Mutations in a nanobody against a hydrogenase formation chaperone

The target was a HypC/HybG/HupF family hydrogenase formation chaperone from Lachnospiraceae: MCSCLGKTPKGGEIMCIAVPGRVIAVYQEKARVSIWGIEEEINIIFLEDVKVGEWVLIHTGYAIGKIEEQSAKEAQAFLKSLGEH

The starting binder was a 124-residue nanobody: QVQLQESGGGLVQAGGSLKLSCTASGLTSNIHIMGWFRQIARKKREFVASIVVINGLTNYLDSVKGRFIISRDDAKNTLYLQMNSLKPEDTAVYYCAAVALEYSGNRVKAREYWGQGTQVTVSS

In silico complex, binder last:
């Protein structure tokens, strides 16, 4: 679920290693993305053909995969529920 | 504080296969992402494949999907690229890359490390 957004091996807890973000702007090897409404600059060297409006998974400041919008929004909701404790 | 060394390049006929290796040394426990890039003469460096260390998630350049396979041996700190059905268009210098976290006081930053490259030449 949350490690790509998946679960860690540790039972009973979910440790998320990647967060979704929506691409706002693209320039060469970087992109500006919106994460929870906050804009961040991330590196996209590990992806091909990133476009504005796409959703990407971000790990350690790097985009590591593309994700469909519905899945990204579900992941955002899940991650928000973990951080409210 | 990560060093990367590629090997396995060489000359091969079209349709053939090669397996590239990239051995990481130094502070390798902090590596989070590894990947392969290539540079064709007089062109920009091109992404080929990547792997996320913790969960094995992979991504590929569309033109190599189904022909190239990235994998990693955690025990040996070695990244591989199995290249099958090679085409003359795959001729390039192939580079290994790693993204590692570096800690300085209370801050953490990601840093890129690159190998020196290994030549792959595919003859028709």
């Amino acid at each position: 679920m949350c490690s790509c957004l998946g679960k860690t091996p540790k039972g009973g807890e979910i440790m998320c290693i990647a967060v979704p973000g929506r691409v706002i702007a693209v320039y060469q090897e970087k992109a500006r993305v919106s994460i929870w409404g906050i804009e961040e600059e991330i590196n996209i060297i590990f992806l091909e053909d990133v476009k504005v409006g796409e959703w990407v998974l971000i790990h350690t400041g790097y985009a590591i995969g593309k994700i469909e919008e519905q899945s990204a929004k579900e992941a955002q909701a899940f991650l928000k529920s973990l951080g409210e404790h | 504080q990560v060093q990367l060394q590629e090997s396995g390049g060489g000359l091969v006929q079209a349709g053939g296969s090669l397996k590239l290796s990239c051995t990481a040394s130094g502070l390798t426990s902090n590596i989070h992402i590894m990947g392969w890039f290539r540079q064709i003469a007089r062109k920009k460096r091109e992404f080929v494949a990547s792997i996320v260390v913790i969960n094995g998630l992979t991504n590929y350049l569309d033109s190599v999907k189904g022909r190239f396979i990235i994998s990693r041996d955690d025990a040996k700190n070695t990244l591989y690229l199995q290249m099958n059905s090679l085409k003359p268009e795959d001729t390039a210098v192939y580079y290994c890359a790693a993204v590692a976290l570096e800690y300085s006081g209370n801050r953490v930053k990601a840093r890129e490390y690159w190998g020196q490259g290994t030549q792959v030449t595919v003859s028709s």

Residues are numbered sequentially along each chain, not by an antibody scheme. All structures and outcomes here are computed predictions, unverified by experiment.

The site centred on a hydrophobic patch formed by target Ile45, Phe46 and Leu47 in a loop and Tyr62 and Ile64 in strand structure. Binder Ile33, Phe37, Phe47, Ser50 and Val99 gathered around target Phe46, while binder Ile33, Val52 and Leu57 covered target Ile64. Hydrogen bonds supplemented this packing, as did a salt bridge from binder Arg45 to target Glu29. Each trial mutated the parent sequence, meaning the best binder up to that point.

Trial 1. Ser50Trp + Asn59Tyr changed two CDR2 residues: the serine lay against target Phe46, and the asparagine hydrogen-bonded to its backbone. With this pair, the binder's predicted hold on the target loosened. No reliable pose emerged. Crowding around Phe46 or loss of the hydrogen bond could each have been responsible.

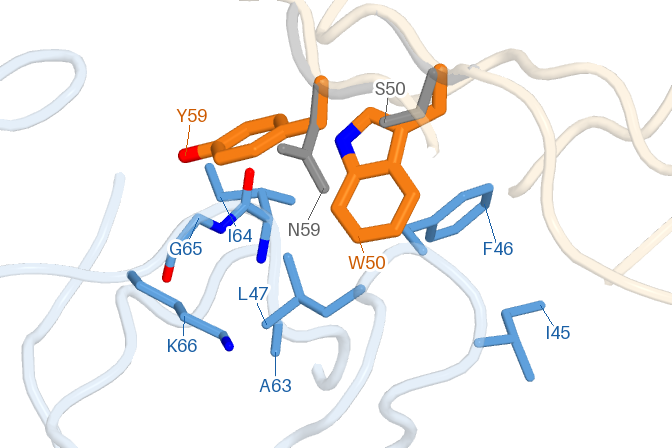
Ser50Trp + Asn59Tyr overlaid on the parent pose near target Phe46 and Ile64, with old side chains gray, new ones orange and target residues blue. Here and below, any dashes link polar atoms that lie close in one sampled model; only those that persist from model to model count as bonds in the text.

Trial 2. Asn55Tyr + Glu112Ile replaced a CDR2 residue that grazed target Ile17 and a CDR3 residue that hydrogen-bonded to target Asn43 and Tyr62. Provided both were present, the modelled hold stayed about level, and the parent sequence was kept. The pose shifted: Tyr55 brushed target Cys16 and Ala18, Ile112 brushed target Ile45, Phe46 and Tyr62, and binder Ile54 lost its packing against target Ile17. The glutamate's hydrogen bonds seemed dispensable in this arrangement.

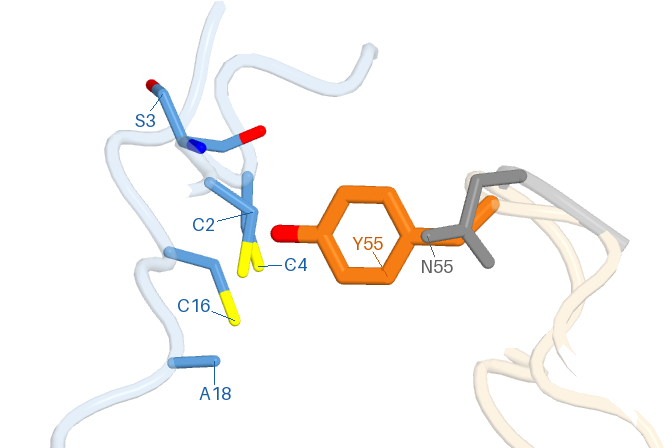
Asn55Tyr near target Cys16 and Ala18, with the parent overlaid on the new pose.

Trial 3. Leu57His altered a CDR2 residue resting on target Ile64. The variant's predicted binding underperformed that of the parent sequence, and its placement was uncertain. Histidine was probably too polar to replace leucine on this hydrophobic surface.

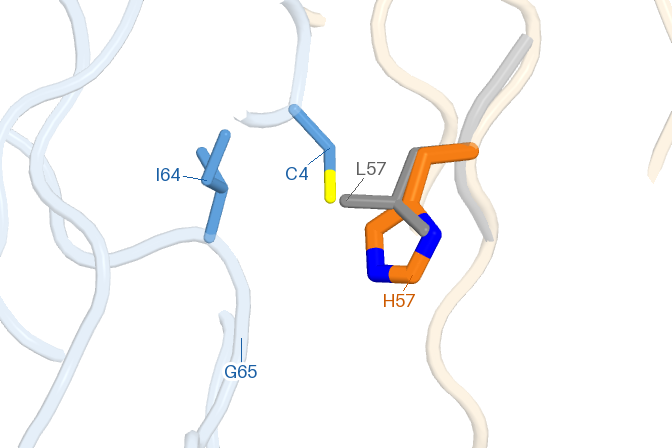
Leu57His overlaid on the parent pose near target Cys4, Ile64 and Gly65.

Trial 4. Asn59Ile exchanged the amide that bonded to the backbone of target Phe46 for a branched hydrocarbon. The modelled interface was plausibly less stable, with no dependable pose. An isoleucine side chain cannot hydrogen-bond, so the result suggested that this backbone contact mattered, consistent with trial 1.

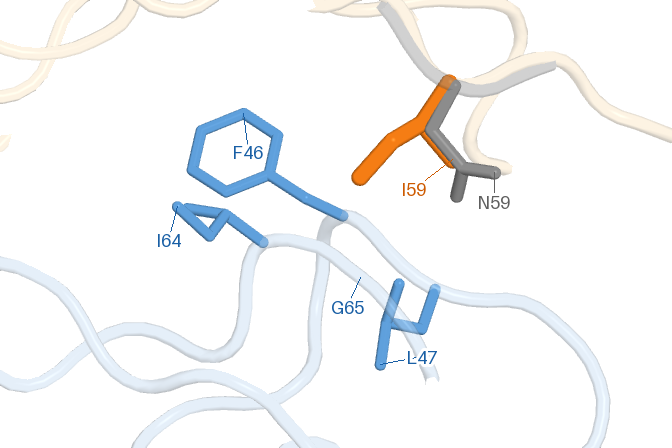
Asn59Ile overlaid on the parent pose near target Phe46 and Leu47.

Trial 5. Ser50Arg + Leu101Tyr changed the serine beside target Phe46 and a CDR3 leucine against target Thr60. Once they were introduced, the predicted interaction weakened, and the new contacts could not be assigned. A long, charged arginine may have fitted poorly beside Phe46, although the tyrosine could also have contributed.

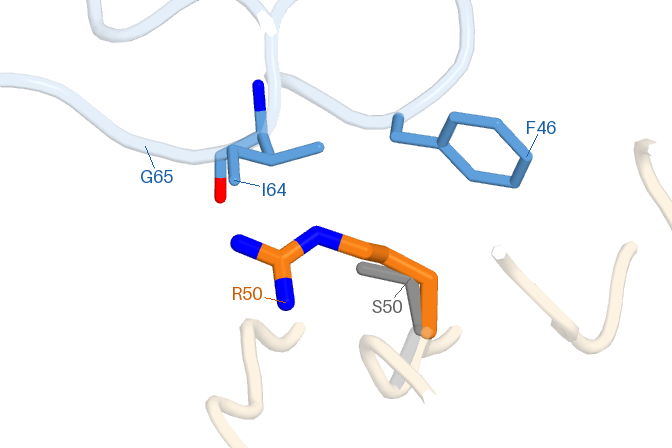
Ser50Arg overlaid on the parent pose near target Phe46, Ile64 and Gly65.

Trial 6. Gly35Asn + Leu57His added a side chain where CDR1 just reached target Phe46, and again replaced the leucine on target Ile64. With these mutations, the computed hold loosened and no clear pose remained. Leu57His had been unfavorable alone, so the effect of Asn35 stayed unknown.

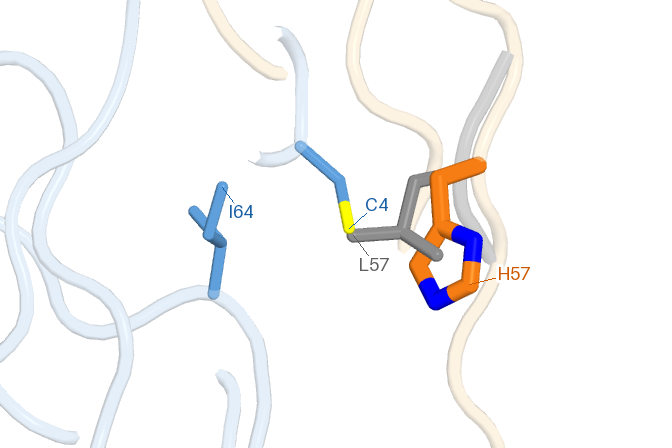
Leu57His overlaid on the parent pose beside target Cys4 and Ile64.

Trial 7. Asn55Leu + Glu112Tyr revisited the light contact with target Ile17 and the hydrogen bonds to target Asn43 and Tyr62. With both present, the hold was expected to loosen. The binder could not be placed reliably. Since trial 2 had tolerated losing the glutamate, the bulk of Tyr112 or an effect of Leu55 seemed likelier than lost hydrogen bonds alone.

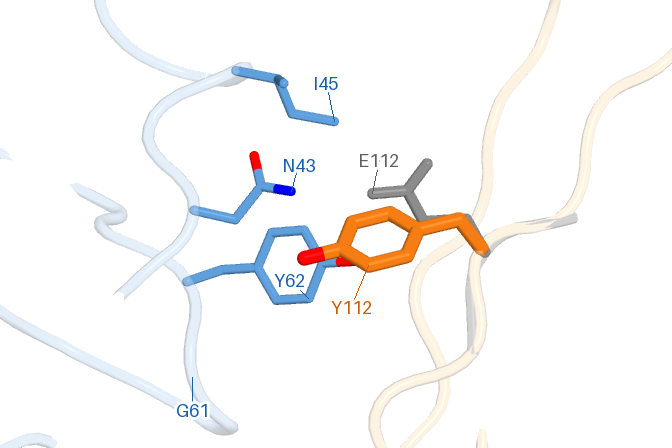
Glu112Tyr overlaid on the parent pose near target Asn43, Ile45 and Tyr62.

Trial 8. Val99Ile enlarged a CDR3 residue that contacted target Phe46 and Tyr62. This variant's predicted binding fell short of the parent sequence's, without a trustworthy pose. Isoleucine adds only a methylene group, which suggested little spare room against these aromatic rings.

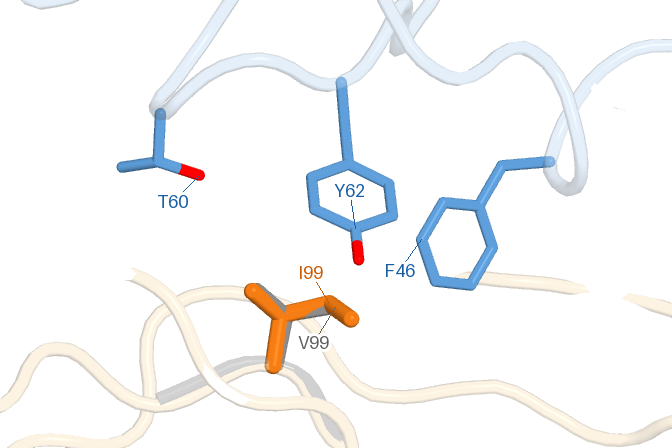
Val99Ile overlaid on the parent pose near target Phe46, Thr60 and Tyr62.

Trial 9. His32Glu + Leu57Tyr changed a CDR1 histidine, which hydrogen-bonded to target His59 and lay against Thr60, and the leucine on target Ile64. The modelled interface was plausibly more stable, and both mutations entered the parent sequence. Glu32 kept the histidine's contacts, while Tyr57 spread across target Leu5, Leu57 and Ile64. The ring's wider coverage may have helped, as may a carboxylate partner for target His59; the trial did not separate them.

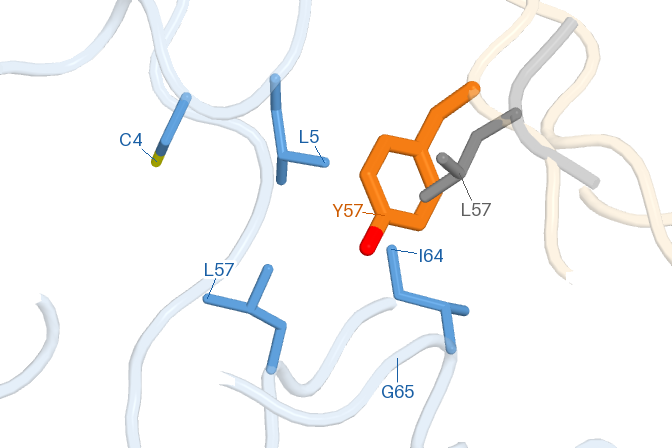
Binder Leu57Tyr beside target Leu5, Leu57 and Ile64.

Trial 10. Tyr57Ile put an aliphatic side chain in place of the ring lying on target Leu5, Leu57 and Ile64. Once it was introduced, the computed interaction weakened. Ile57 made no persistent contact with the target, suggesting that this position needed reach and shape as well as hydrophobicity.

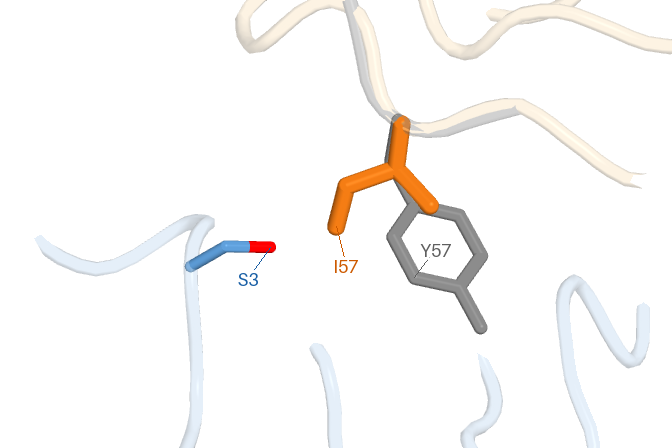
Tyr57Ile near target Ser3, with the parent overlaid on the new pose.

Trial 11. Asn55Thr + Ala110Leu changed two glancing contacts: the asparagine's with target Leu5, Gly6 and Ile17, and the CDR3 alanine's with target Thr60 and Tyr62. With this pair, the predicted hold loosened greatly, leaving no credible pose. Leucine may have crowded the target, or threonine may have distorted CDR2, but such light original contacts did not explain the size of the loss.

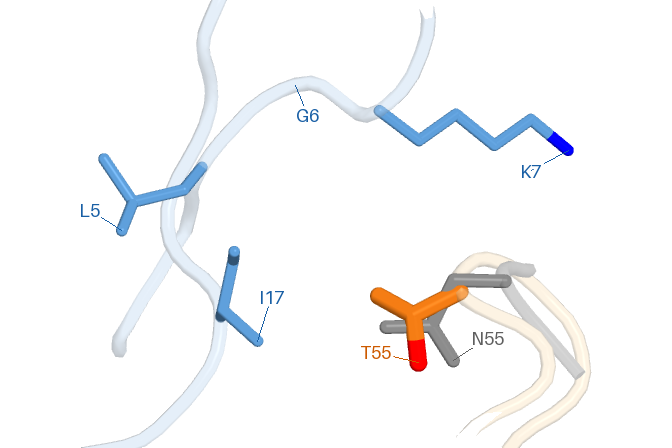
Asn55Thr near target Leu5, Gly6, Lys7 and Ile17.

Trial 12. Val52Ile lengthened a CDR2 side chain touching target Ile64. Provided it was present, the hold was predicted to loosen. Ile52 still met Ile64, but binder Phe47 lost its packing against target Leu47. The added bulk probably disturbed the fit elsewhere on the patch.

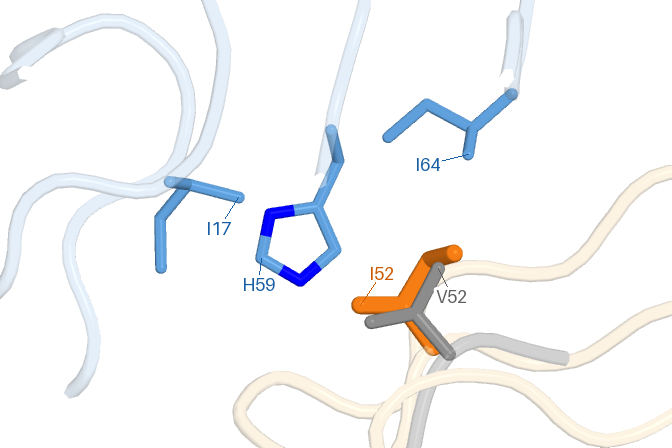
Val52Ile near target Ile17, His59 and Ile64.

Trial 13. Tyr57Trp enlarged the ring that covered target Leu5, Leu57 and Ile64. The variant's predicted binding paralleled that of the parent sequence, which kept its tyrosine. Trp57 lay against target Leu57 and Ile64, though no longer Leu5. Taken with the histidine and isoleucine results, this pointed to a preference for a large aromatic face, with no particular need for the hydroxyl.

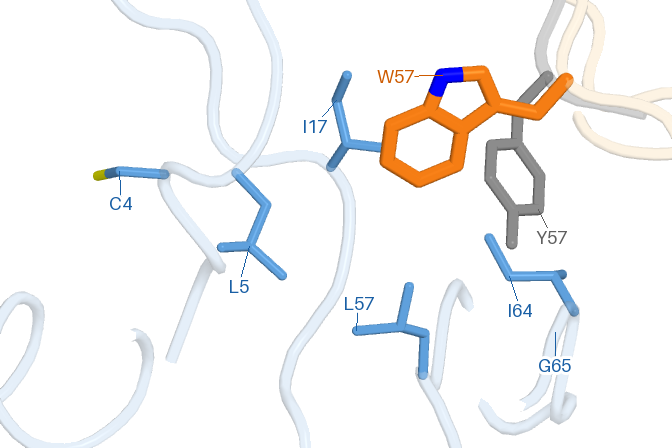
Binder Tyr57Trp near target Leu5, Leu57 and Ile64.

Trial 14. Asn106Gly + Arg111Val changed two CDR3 residues that had no lasting contact with the target. The modelled interface afterwards was plausibly more stable, and both were carried forward. Neither new residue engaged the target steadily, so contacts did not explain the gain. A change in loop conformation or the removal of a positive charge might have contributed.

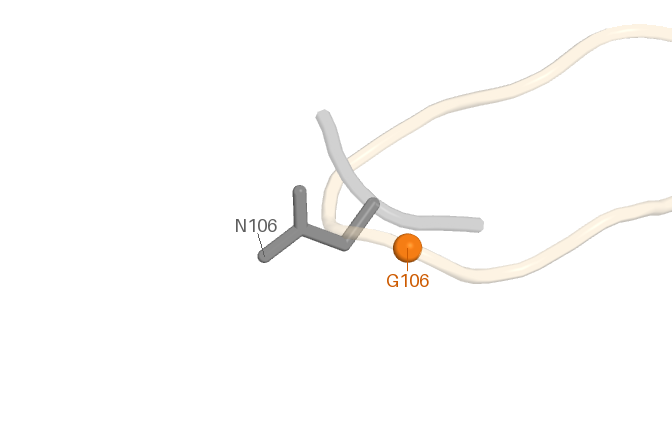
Asn106Gly, with no target residue close enough to draw.

Trial 15. Asn30Ser shortened a CDR1 residue that did not consistently touch the target. Once it was introduced, the predicted interaction persisted essentially unaltered, and the mutation was not kept. Ser30 likewise made no regular contact, which probably made this exchange of small polar residues neutral.

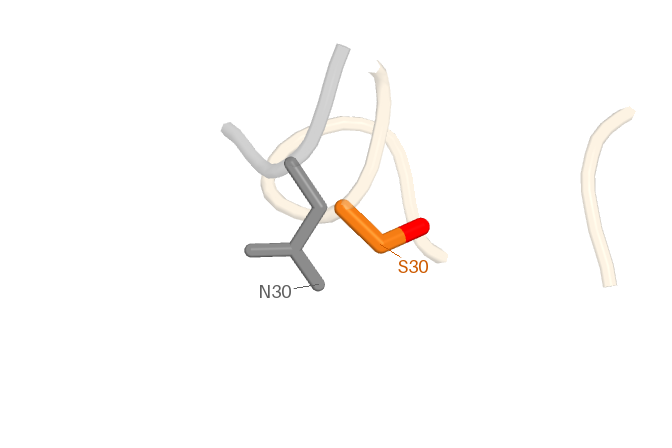
Asn30Ser, with no target residue within drawing distance.

Trial 16. Ser50Asn placed a somewhat larger polar group where the serine met target Phe46. With this mutation, the computed hold loosened sharply, and no reliable pose was found. Here position 50 was changed alone. The result suggested a tight space beside Phe46, which also fitted the paired trials containing tryptophan and arginine.

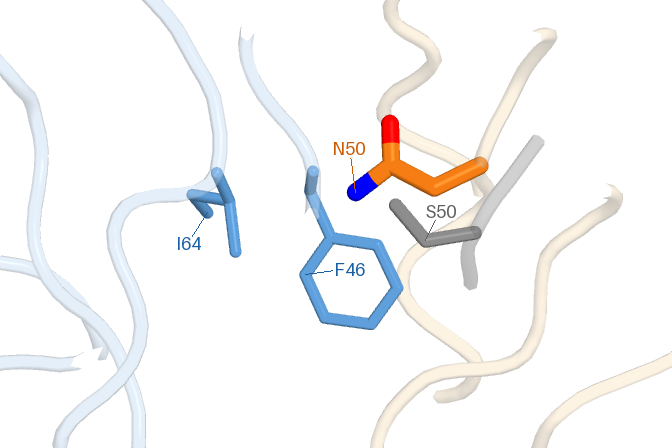
Ser50Asn near target Phe46 and Ile64.

Trial 17. Leu101Glu introduced a negative charge where the CDR3 leucine rested on target Thr60. Provided it was present, the hold was predicted to tighten, and the variant became the parent sequence. Glu101 still lay against Thr60 and formed no new hydrogen bond or salt bridge with the target. Glutamate may have better suited this polar part of the site, but the contacts left the cause open.

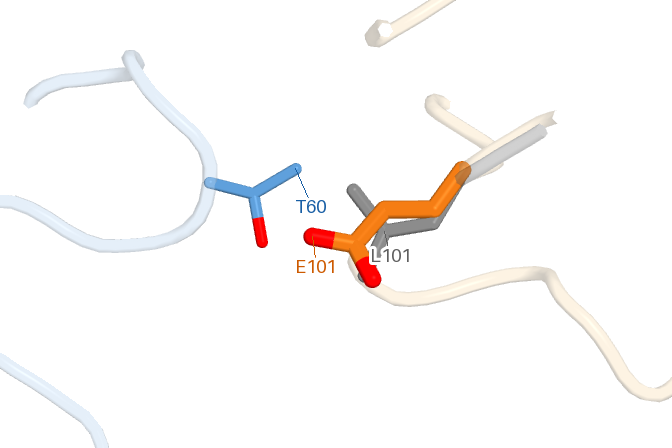
Leu101Glu beside target Thr60.

The best design carried His32Glu + Leu57Tyr + Leu101Glu + Asn106Gly + Arg111Val. It had a confidently modelled interface and was predicted to be far better than the starting binder. In this complex, binder Tyr57 contacted target Ile14, Leu57, Ile64 and Gly65.

Its sequence was: QVQLQESGGGLVQAGGSLKLSCTASGLTSNIEIMGWFRQIARKKREFVASIVVINGYTNYLDSVKGRFIISRDDAKNTLYLQMNSLKPEDTAVYYCAAVAEEYSGGRVKAVEYWGQGTQVTVSS

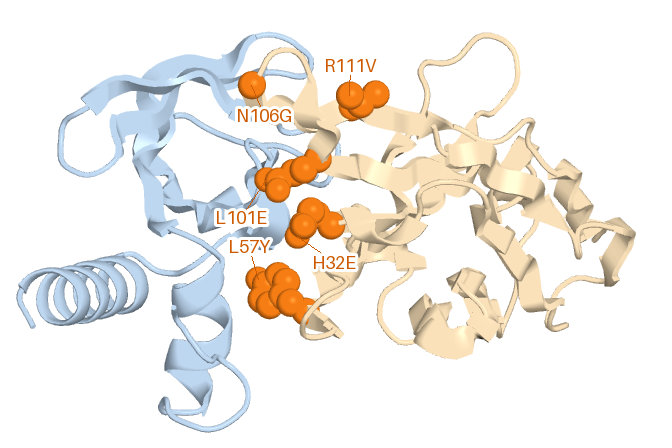
The whole final complex, with the target pale blue, the binder pale orange and side chains that differ from the start as orange spheres.

The predictions favored a binder that preserved the close fit around target Phe46 and Ile64. Binder Ile33, Phe37 and Phe47 supplied hydrophobic packing there, although they were never varied, nor was the salt-bridging Arg45. Single mutations supported keeping the binder's small Ser50, its valines at 52 and 99, and Asn59 with its bond to the target backbone. At binder position 57, the predictions preferred tyrosine or tryptophan, reaching across target Leu57 and Ile64.

Around that core, the favored design placed binder Glu32, Glu101 and Glu112 against target His59, Thr60, Tyr62 and Asn43. Of these, only Glu101 was shown to help by itself in the modelling, and binder Gly106 and Val111 were supported only as a pair. The predictions argued against extra bulk at binder positions 50, 52 and 99, against losing the amide at 59, and against histidine or isoleucine at 57.